# Fitting an antibody to the charged helices of TusA

How does a binder grip oily side chains that lie among charged ones? This site on TusA, a bacterial sulfurtransferase, mixes leucines, an isoleucine and a proline with arginines, lysines and an aspartate. Covering the hydrophobic surface can pay, but burying an unpartnered charge is costly.

TusA sequence: MTEHLLDARGLTCPLPILRARKQLKLLEAGQCLTVLATDPSARRDFPSFCAQTGQRLVEESCDADGVLRFVIEKGA

Starting antibody Fv: VH: EVQLQQSGAELVRPGALVKLSCKASGFTFEYDFMHWVKQRPEQGLEWIGRIFLDDGDTIYDPKFQGKASITADTSSNTAYLQLSSLTSEDTAVYYCARQVFSPEEYDKFYWGQGTSVTVSS VL: DIQMTQSPASLSVSVGETVTITCRASENIYNDLAWYQQKQGKSPQLLVYAASSLADGVPSRFSGSGSGTQYSLKINSLQSEDFGNYYCQHGYFLYPLTFGGGTKLEIK

Structure prediction before any mutation:
């Protein structure tokens, strides 16, 4: 499994989403992008983005330091 | 300072085709979108579609699929809206609206002055 | 598609009054909501983005609020220059956008 990472920590809305969109366009269906974010709005934005663009949100978590982690599977 | 200059008013016949332009001046941003919006006389705003100037990615409202075509020439900072098979329902003011995203410019929208299209039989 | 229902369609009010305009979305829109003002013969102008953030240069008598499917624009102490049309709009510009039907704010 090829891992792809986008470090969007420190970026504010909507930059994490826009960067994730660019990265996902480079992936083939079924490949995953992991995104790290610190803007609280990412909790709302990434599920909405995935639902509206046909990507699958595989994982969503938050570590002890408040860093949000999203794993997004590129859709068809 | 960002400015949008739209092409002049159009008086056209039914069945014709028209191509409107919207030239942006000022500066270029990493994430730069051009939207087109229709407003019929005394009516609300209808989004037609937008083009992402970075990669040319274009999406349309389903109601405008087949009616509208949005393109851009990044060398001249100009976006275009082409309307085909014109009818009286296409009589409207058409706005371009530029949206850019950067830390400094996120809260700014730039609207063109509008282009009036009149379709007369 | 997400439907935006804006109400009321029109208001007739006096200078100095407080006005509230609402938009209801057909599903959760995650605060992706903007408010615009449009004067007759002019381009729309952004008032509020992200449901509650005031755009640059917009007077503090304007405020946005809401979450989920329910959003409001409030105008305190109306001024004569506030009369015109108001629209809510949903969507980051990555997706199809939707405008509400509009609210015409008239002097009483």
């Amino acid at each position: 499994m090829t891992e792809h990472l986008l470090d969007a920590r420190g970026l504010t809305c909507p930059l994490p989403i826009l960067r994730a969109r660019k990265q996902l366009k480079l992936l083939e269906a079924g490949q995953c992008l992991t995104v790290l974010a610190t803007d609280p709005s990412a909790r709302r934005d990434f599920p909405s983005f995935c639902a509206q663009t046909g990507q699958r949100l595989v994982e969503e978590s938050c570590d002890a330091d408040g860093v949000l982690r999203f794993v997004i599977e590129k859709g068809a | 300072e960002v400015q949008l200059q739209q092409s002049g008013a159009e008086l056209v016949r039914p069945g014709a085709l028209v191509k409107l332009s919207c030239k942006a001046s000022g500066f270029t941003f990493e994430y730069d979108f051009m939207h087109w919006v229709k407003q019929r006389p005394e009516q609300g705003l209808e989004w037609i579609g937008r083009i992402f100037l970075d990669d040319g990615d274009t999406i349309y409202d389903p109601k405008f699929q087949g009616k509208a075509s949005i393109t851009a020439d990044t060398s001249s900072n100009t976006a275009y809206l082409q309307l085909s098979s014109l009818t009286s329902e296409d009589t409207a003011v058409y706005y371009c609206a530029r949206q850019v995203f950067s830390p400094e410019e996120y809260d700014k929208f730039y609207w063109g002055q509008g282009t009036s299209v009149t379709v007369s039989s | 598609d997400i439907q935006m229902t804006q109400s009321p369609a029109s208001l007739s009010v006096s200078v100095g009054e407080t006005v509230t305009i609402t938009c209801r979305a057909s599903e959760n829109i995650y605060n992706d909501l903007a408010w615009y003002q449009q004067k007759q013969g002019k381009s729309p102008q952004l008032l509020v983005y992200a449901a509650s953030s005031l755009a640059d240069g917009v007077p503090s008598r304007f405020s946005g609020s809401g979450s989920g499917t329910q959003y409001s624009l409030k105008i305190n102490s109306l001024q004569s220059e506030d009369f015109g049309n108001y629209y809510c709009q949903h969507g980051y510009f990555l997706y199809p956008l939707t405008f509400g039907g509009g609210t015409k704010l008239e002097i009483k």

Antibody residues are marked HC (heavy chain) or LC (light chain) and numbered sequentially along each; unmarked residues belong to TusA. All structures and outcomes here are computed, and none is measured. Each trial is made from, and compared with, the best design so far.

## Trial 1

Q: HC Arg50 has no steady target contact, while LC Leu94 rests on Ile17. What does HC Arg50Tyr + LC Leu94Thr do?

A: It brings a predicted loss, with no reliable pose. Small, polar threonine may cover Ile17 poorly.

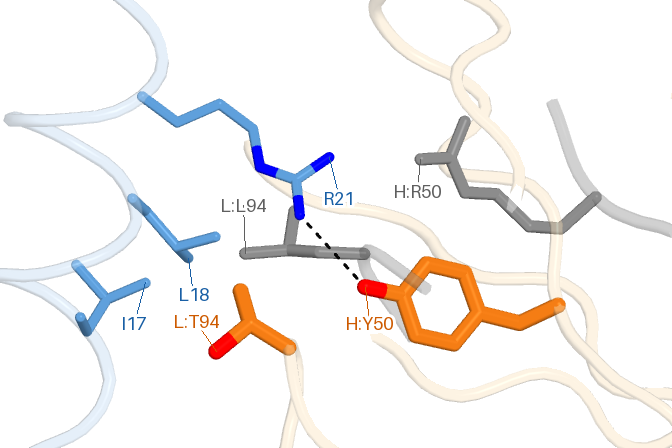
HC Arg50Tyr + LC Leu94Thr near Ile17, Leu18 and Arg21, with old side chains gray, new ones orange and target residues blue. Only one of the repeated predictions is pictured each time, with dashes for its possible hydrogen bonds; only those that persist from model to model count as bonds in the text.

## Trial 2

Q: LC Tyr30 lies against Arg44, and LC Leu94 against Ile17. How does LC Tyr30Asp + LC Leu94Gly fare?

A: The predicted loss is large and the pose uncertain. Both swaps strip away packing surface, which an acid near Arg44 apparently cannot make up for.

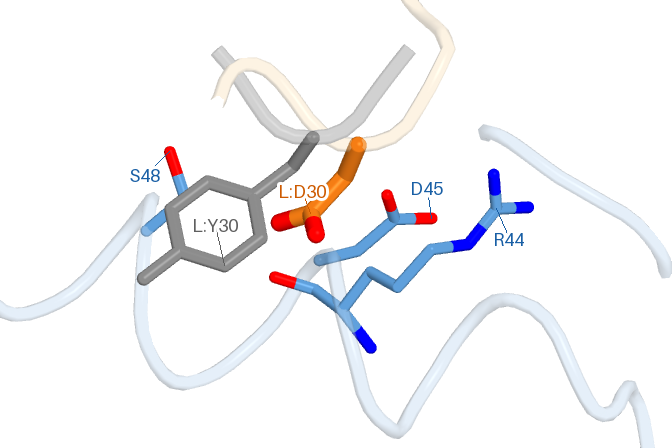
LC Tyr30Asp laid onto the earlier pose, beside Arg44, Asp45 and Ser48.

## Trial 3

Q: HC Asp55 pairs with Arg21 and Lys25, HC Phe101 covers Pro14 and Leu18, and HC Pro103 has no steady partner. What about HC Asp55Gln + HC Phe101Ile + HC Pro103Phe?

A: This variant is predicted to bind more weakly and cannot be placed confidently. Giving up salt bridges or the ring on Pro14 could be responsible.

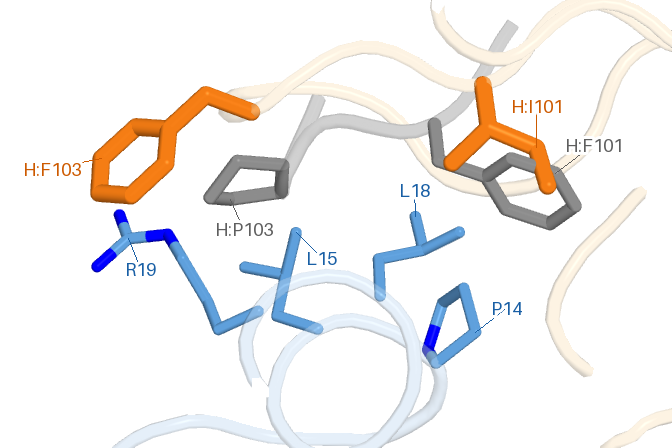
HC Phe101Ile + HC Pro103Phe with Pro14, Leu15, Leu18 and Arg19.

## Trial 4

Q: HC Arg50 lacks a steady contact, HC Tyr106 meets Pro14 and LC Leu94 meets Ile17. What follows HC Arg50Asp + HC Tyr106Trp + LC Leu94Tyr?

A: A large predicted loss follows. Without a dependable pose, crowding by the bigger rings and disruption from the reversed charge remain guesses.

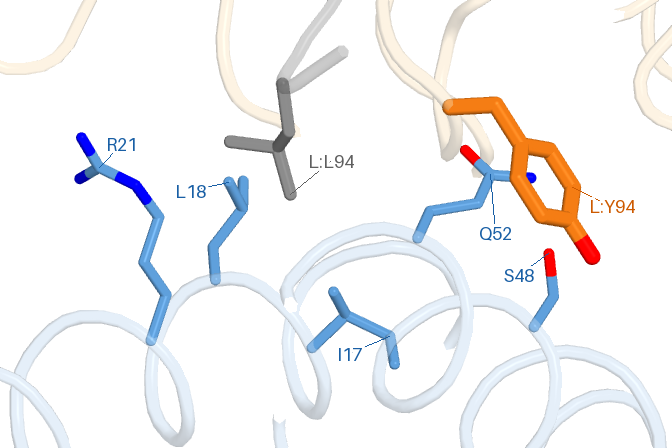
LC Leu94Tyr laid onto the earlier pose, near Ile17, Ser48 and Gln52.

## Trial 5

Q: LC Tyr92 packs against Cys13 and Pro14 and hydrogen-bonds to Asp45; LC Tyr95 grazes Ser48 and Gln52. What does LC Tyr92His + LC Tyr95Trp change?

A: Predicted binding is about level, and neither swap is kept. Histidine retains the packing, while tryptophan meets Arg44 and Ser48 and takes over the bond to Asp45. HC Tyr106 leaves Pro14, so gains and losses may cancel.

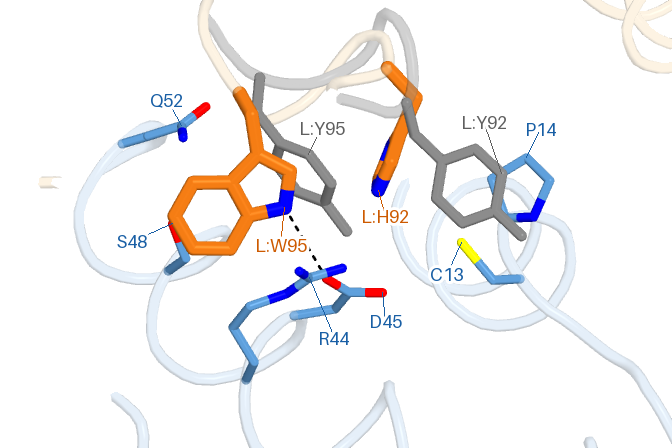
LC Tyr92His + LC Tyr95Trp near Cys13, Pro14, Arg44 and Asp45, with the old binder laid onto the new pose.

## Trial 6

Q: HC Glu30 brushes Arg19 and Lys22, HC Tyr31 covers Leu15, Leu18 and Lys22, and LC Tyr95 skims Ser48 and Gln52. How does HC Glu30Gln + HC Tyr31Gln + LC Tyr95Phe do?

A: Weaker binding is predicted, with no trustworthy pose. Polar glutamine is probably a poor substitute for a ring over the leucines.

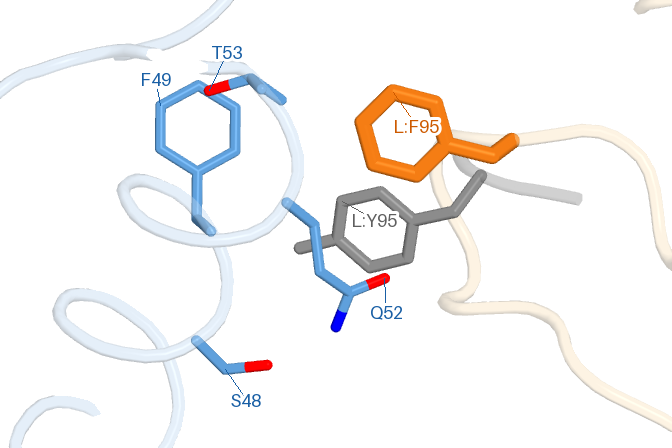
LC Tyr95Phe beside Ser48, Phe49 and Gln52.

## Trial 7

Q: HC Tyr31 sits on Leu15, Leu18 and Lys22; HC Pro103 touches nothing steadily. What comes of HC Tyr31Phe + HC Pro103Glu?

A: The result is a predicted gain, and both swaps carry forward. Phenylalanine keeps the leucines and meets Arg19, while glutamate packs against Leu11 and Arg19 and forms a salt bridge with the latter. The LC Leu94 backbone also bonds to Gln52. The hydrophobic ring and the new charge pair may both contribute.

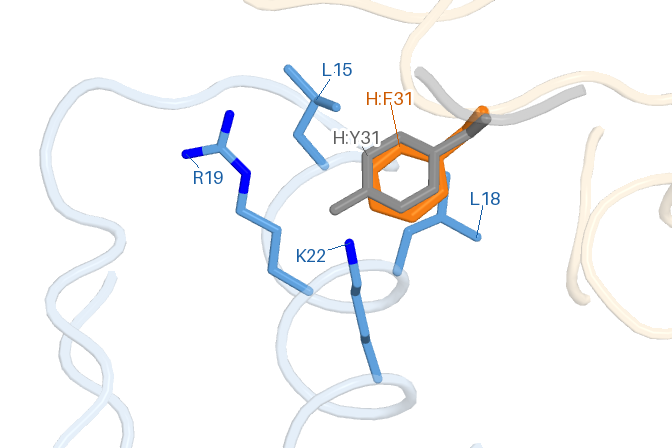
HC Tyr31Phe among Leu15, Leu18, Arg19 and Lys22.

## Trial 8

Q: HC Asp57 now only grazes Arg21. LC Tyr92 holds Cys13, Pro14 and Asp45, and LC Leu94 contacts Ile17, Asp45, Phe49 and Gln52. What about HC Asp57Gln + LC Tyr92Asp + LC Leu94Thr?

A: Predicted binding falls sharply, and no convincing pose emerges. The new aspartate could repel Asp45, and both LC swaps remove packing surface.

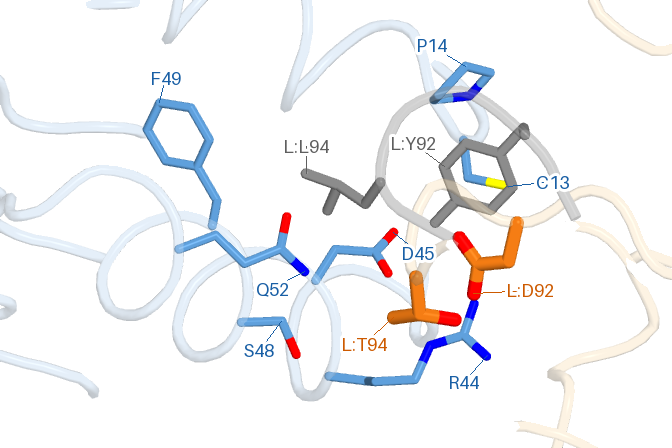
LC Tyr92Asp + LC Leu94Thr laid onto the earlier pose, near Pro14, Asp45 and Phe49.

## Trial 9

Q: HC Tyr106, HC Asp107 and LC Leu97 currently have no steady target contacts. What does HC Tyr106His + HC Asp107Asn + LC Leu97Tyr do?

A: The design is predicted to bind more tightly and becomes the best so far. Among the new residues, only histidine reaches TusA, brushing Thr12. Elsewhere, LC Asp32 gains a salt bridge with Arg44, and LC Tyr92 shifts its packing from Cys13 to Asp45. The benefit may come indirectly, through loop positioning.

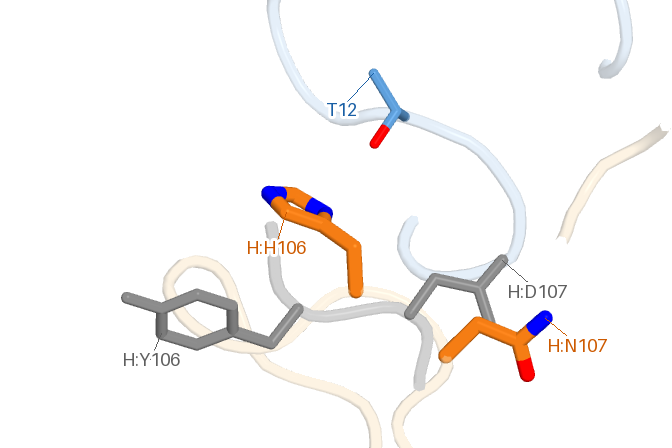
HC Tyr106His + HC Asp107Asn near Thr12.

## Trial 10

Q: HC Phe52 leans on Arg21, and LC Tyr92 packs and hydrogen-bonds with Asp45. How does HC Phe52His + LC Tyr92Pro fare?

A: It gives a large predicted loss. Histidine hydrogen-bonds to Arg21, but proline scarcely reaches Cys13 and Asp45. Proline cannot donate a hydrogen bond and may also distort the loop.

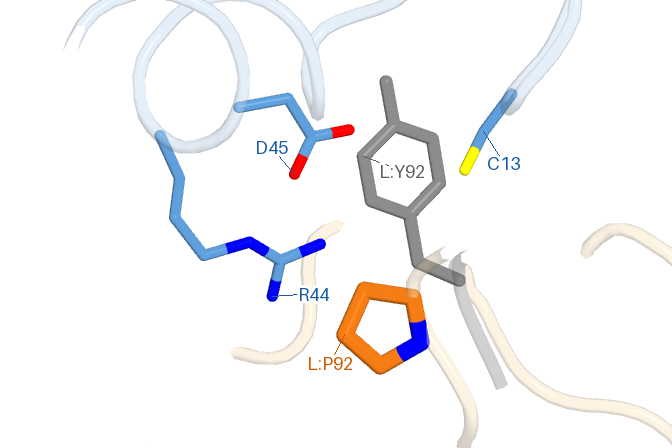
LC Tyr92Pro near Cys13, Arg44 and Asp45, with the old binder laid onto the new pose.

## Trial 11

Q: HC Phe33 touches Leu18, HC Glu103 holds Leu11 and Arg19, and LC Phe93 covers Pro14, Ile17 and Leu18. What follows HC Phe33Leu + HC Glu103Asp + LC Phe93Arg?

A: Much weaker binding is predicted. The pose shifts: the new leucine has no steady contact, aspartate keeps Arg19 but misses Leu11, and arginine lies against Asp45 instead. Losing the rings from the hydrophobic patch is a likely cause.

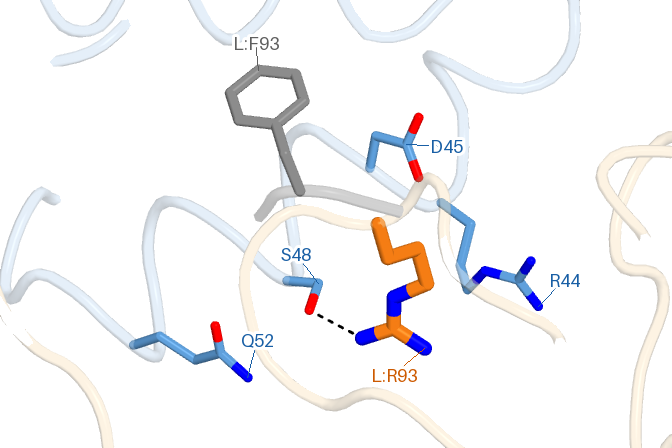
LC Phe93Arg near Arg44, Asp45 and Ser48, with the old binder laid onto the new pose.

## Trial 12

Q: HC Phe52 packs against Arg21, while HC Glu104 and LC Gly91 lack steady contacts. What about HC Phe52Leu + HC Glu104Asp + LC Gly91Asp?

A: A predicted gain carries all three swaps forward. Leucine only skims Leu18 and Arg21, and neither aspartate steadily touches TusA. HC Asp54 gains a salt bridge with Lys22 and LC Tyr92 reaches Arg44, though HC Phe101 and LC Phe93 leave Leu18. The interface may settle differently, but no single swap clearly explains the gain.

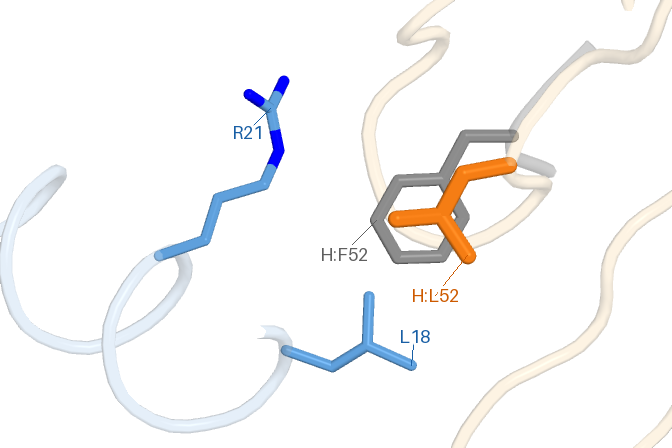
HC Phe52Leu beside Leu18 and Arg21.

## Trial 13

Q: HC Phe101 rests on Pro14; LC Tyr92 packs against Arg44 and Asp45, hydrogen-bonding to the latter. What does HC Phe101Pro + LC Tyr92Trp do?

A: The variant is predicted to bind more weakly. Both new residues preserve those contacts, and proline adds Leu18, so the local contacts do not explain it. The loss of the salt bridge between HC Asp54 and Lys22 may matter.

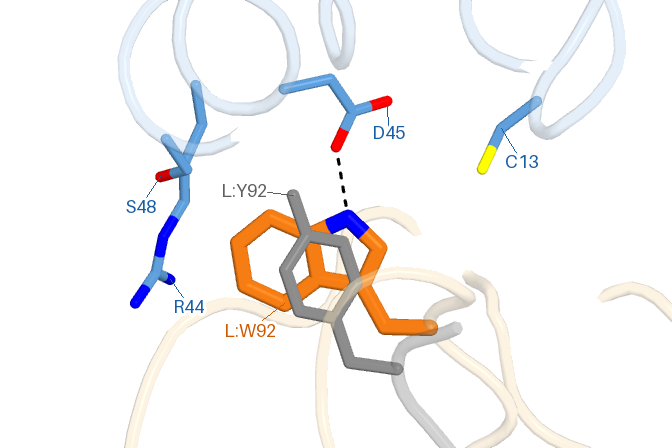
LC Tyr92Trp with Cys13, Arg44 and Asp45.

## Trial 14

Q: HC Asp32 has no steady partner, and LC Tyr95 just brushes Ser48 and Gln52. How does HC Asp32Glu + LC Tyr95Asn do?

A: Tighter binding is predicted, making this the best design so far. Asparagine hydrogen-bonds to Gln52, while glutamate makes no steady contact. HC Phe31 gains Lys22 as HC Phe33 leaves Leu18. A compact amide may suit this polar spot better than the rings tried there.

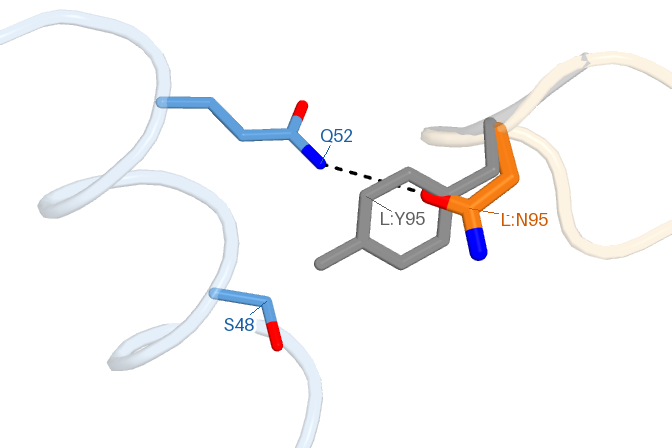
LC Tyr95Asn beside Ser48 and Gln52.

## Trial 15

Q: HC Phe31 spans Leu15, Leu18, Arg19 and Lys22, and LC Tyr30 lies on Arg44. What comes of HC Phe31Thr + LC Tyr30Gln?

A: The pair yields a predicted loss. Threonine retains only Leu18, and glutamine hardly reaches Arg44. Broad rings probably cover these leucines and long basic side chains better.

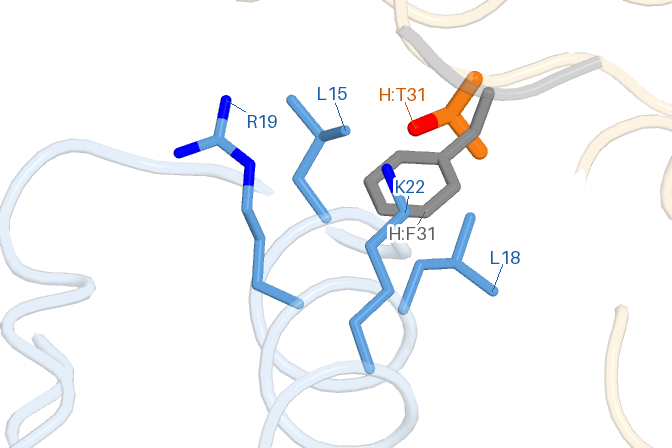
HC Phe31Thr among Leu15, Leu18, Arg19 and Lys22.

## Trial 16

Q: HC Leu52 grazes Leu18 and Arg21, while LC Tyr30 packs against Arg44. What about HC Leu52Glu + LC Tyr30Gln?

A: Predicted binding weakens. Glutamate forms a salt bridge with Arg21 and glutamine keeps Arg44, but LC Phe93 trades Cys13 and Ile17 for Leu18. With HC Asp55 and HC Asp57 nearby, another acid may add little, and the missing tyrosine ring could also cost.

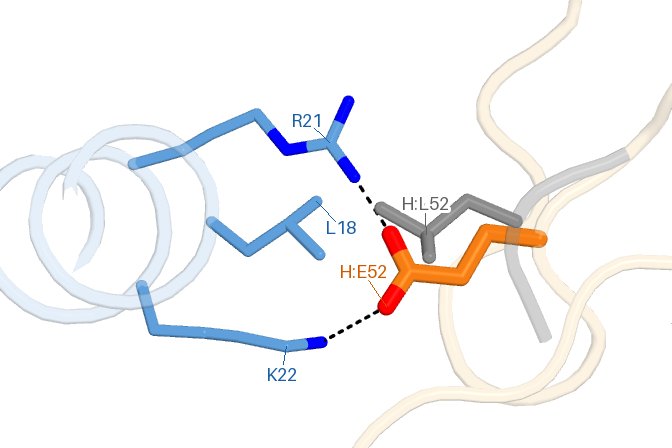
HC Leu52Glu near Leu18, Arg21 and Lys22.

## Trial 17

Q: LC Phe93 contacts Cys13, Pro14, Ile17 and Asp45. LC Leu94 packs against Ser48 and Phe49, its backbone bonded to Gln52. How does LC Phe93Tyr + LC Leu94Val fare?

A: The predicted loss is large. Tyrosine keeps Pro14 and Ile17 but exchanges Cys13 and Asp45 for Leu18. Valine only packs against Gln52, without the backbone bond. This loop seems sensitive even to small changes in shape.

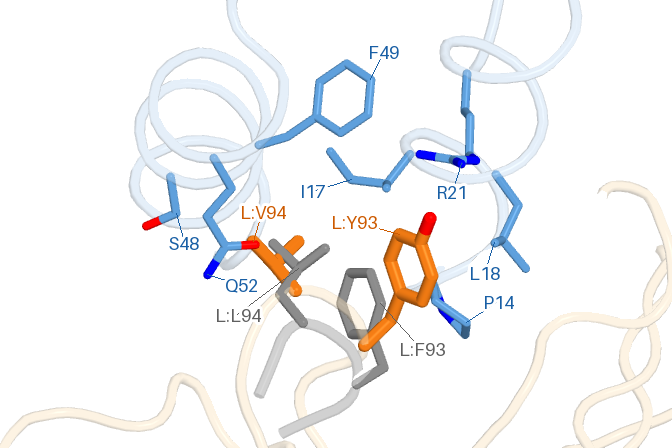
LC Phe93Tyr + LC Leu94Val near Pro14, Ile17, Phe49 and Gln52.

## What TusA wants from a binder

The best design overall comes from trial 14 and combines the swaps of trials 7, 9, 12 and 14. It has a confidently modelled interface and is predicted to bind far more tightly than the start.

Final design: VH: EVQLQQSGAELVRPGALVKLSCKASGFTFEFEFMHWVKQRPEQGLEWIGRILLDDGDTIYDPKFQGKASITADTSSNTAYLQLSSLTSEDTAVYYCARQVFSEDEHNKFYWGQGTSVTVSS VL: DIQMTQSPASLSVSVGETVTITCRASENIYNDLAWYQQKQGKSPQLLVYAASSLADGVPSRFSGSGSGTQYSLKINSLQSEDFGNYYCQHDYFLNPYTFGGGTKLEIK

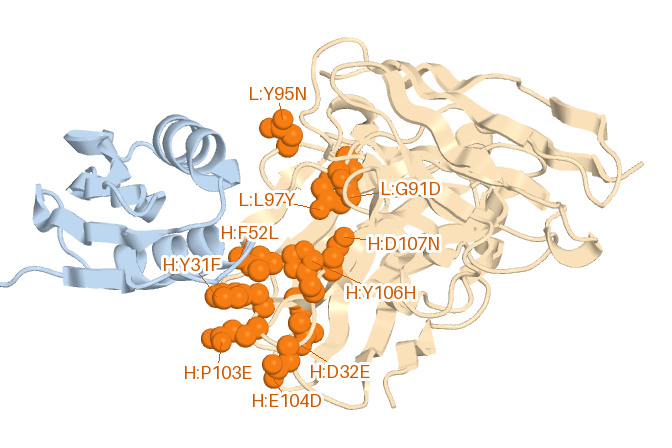
The final complex, with TusA pale blue, the antibody pale orange and side chains that differ from the start as orange spheres.

The predictions favor hydrophobic side chains on the oily patches: HC Phe31 on Leu15 and Leu18, HC Phe101 on Pro14, LC Phe93 on Pro14 and Ile17, and LC Leu94 on Phe49. Around them, they favor acids facing the basic residues: HC Glu30 and HC Glu103 at Arg19, HC Asp54 at Lys22, HC Asp55 at Arg21 and Lys25, HC Asp57 at Arg21, and LC Asp32 at Arg44. LC Tyr30 and LC Tyr92 lay rings against Arg44, while LC Tyr92 and LC Asn95 hydrogen-bond to Asp45 and Gln52, respectively.

Swaps always come in groups here, so single-position lessons are inferences. Still, the predictions argue against small polar residues at HC 31 or LC 30, histidine or glutamate at HC 52, and aspartate or proline at LC 92. Every trial that replaces HC Phe101, LC Phe93 or LC Leu94 ends in a predicted loss.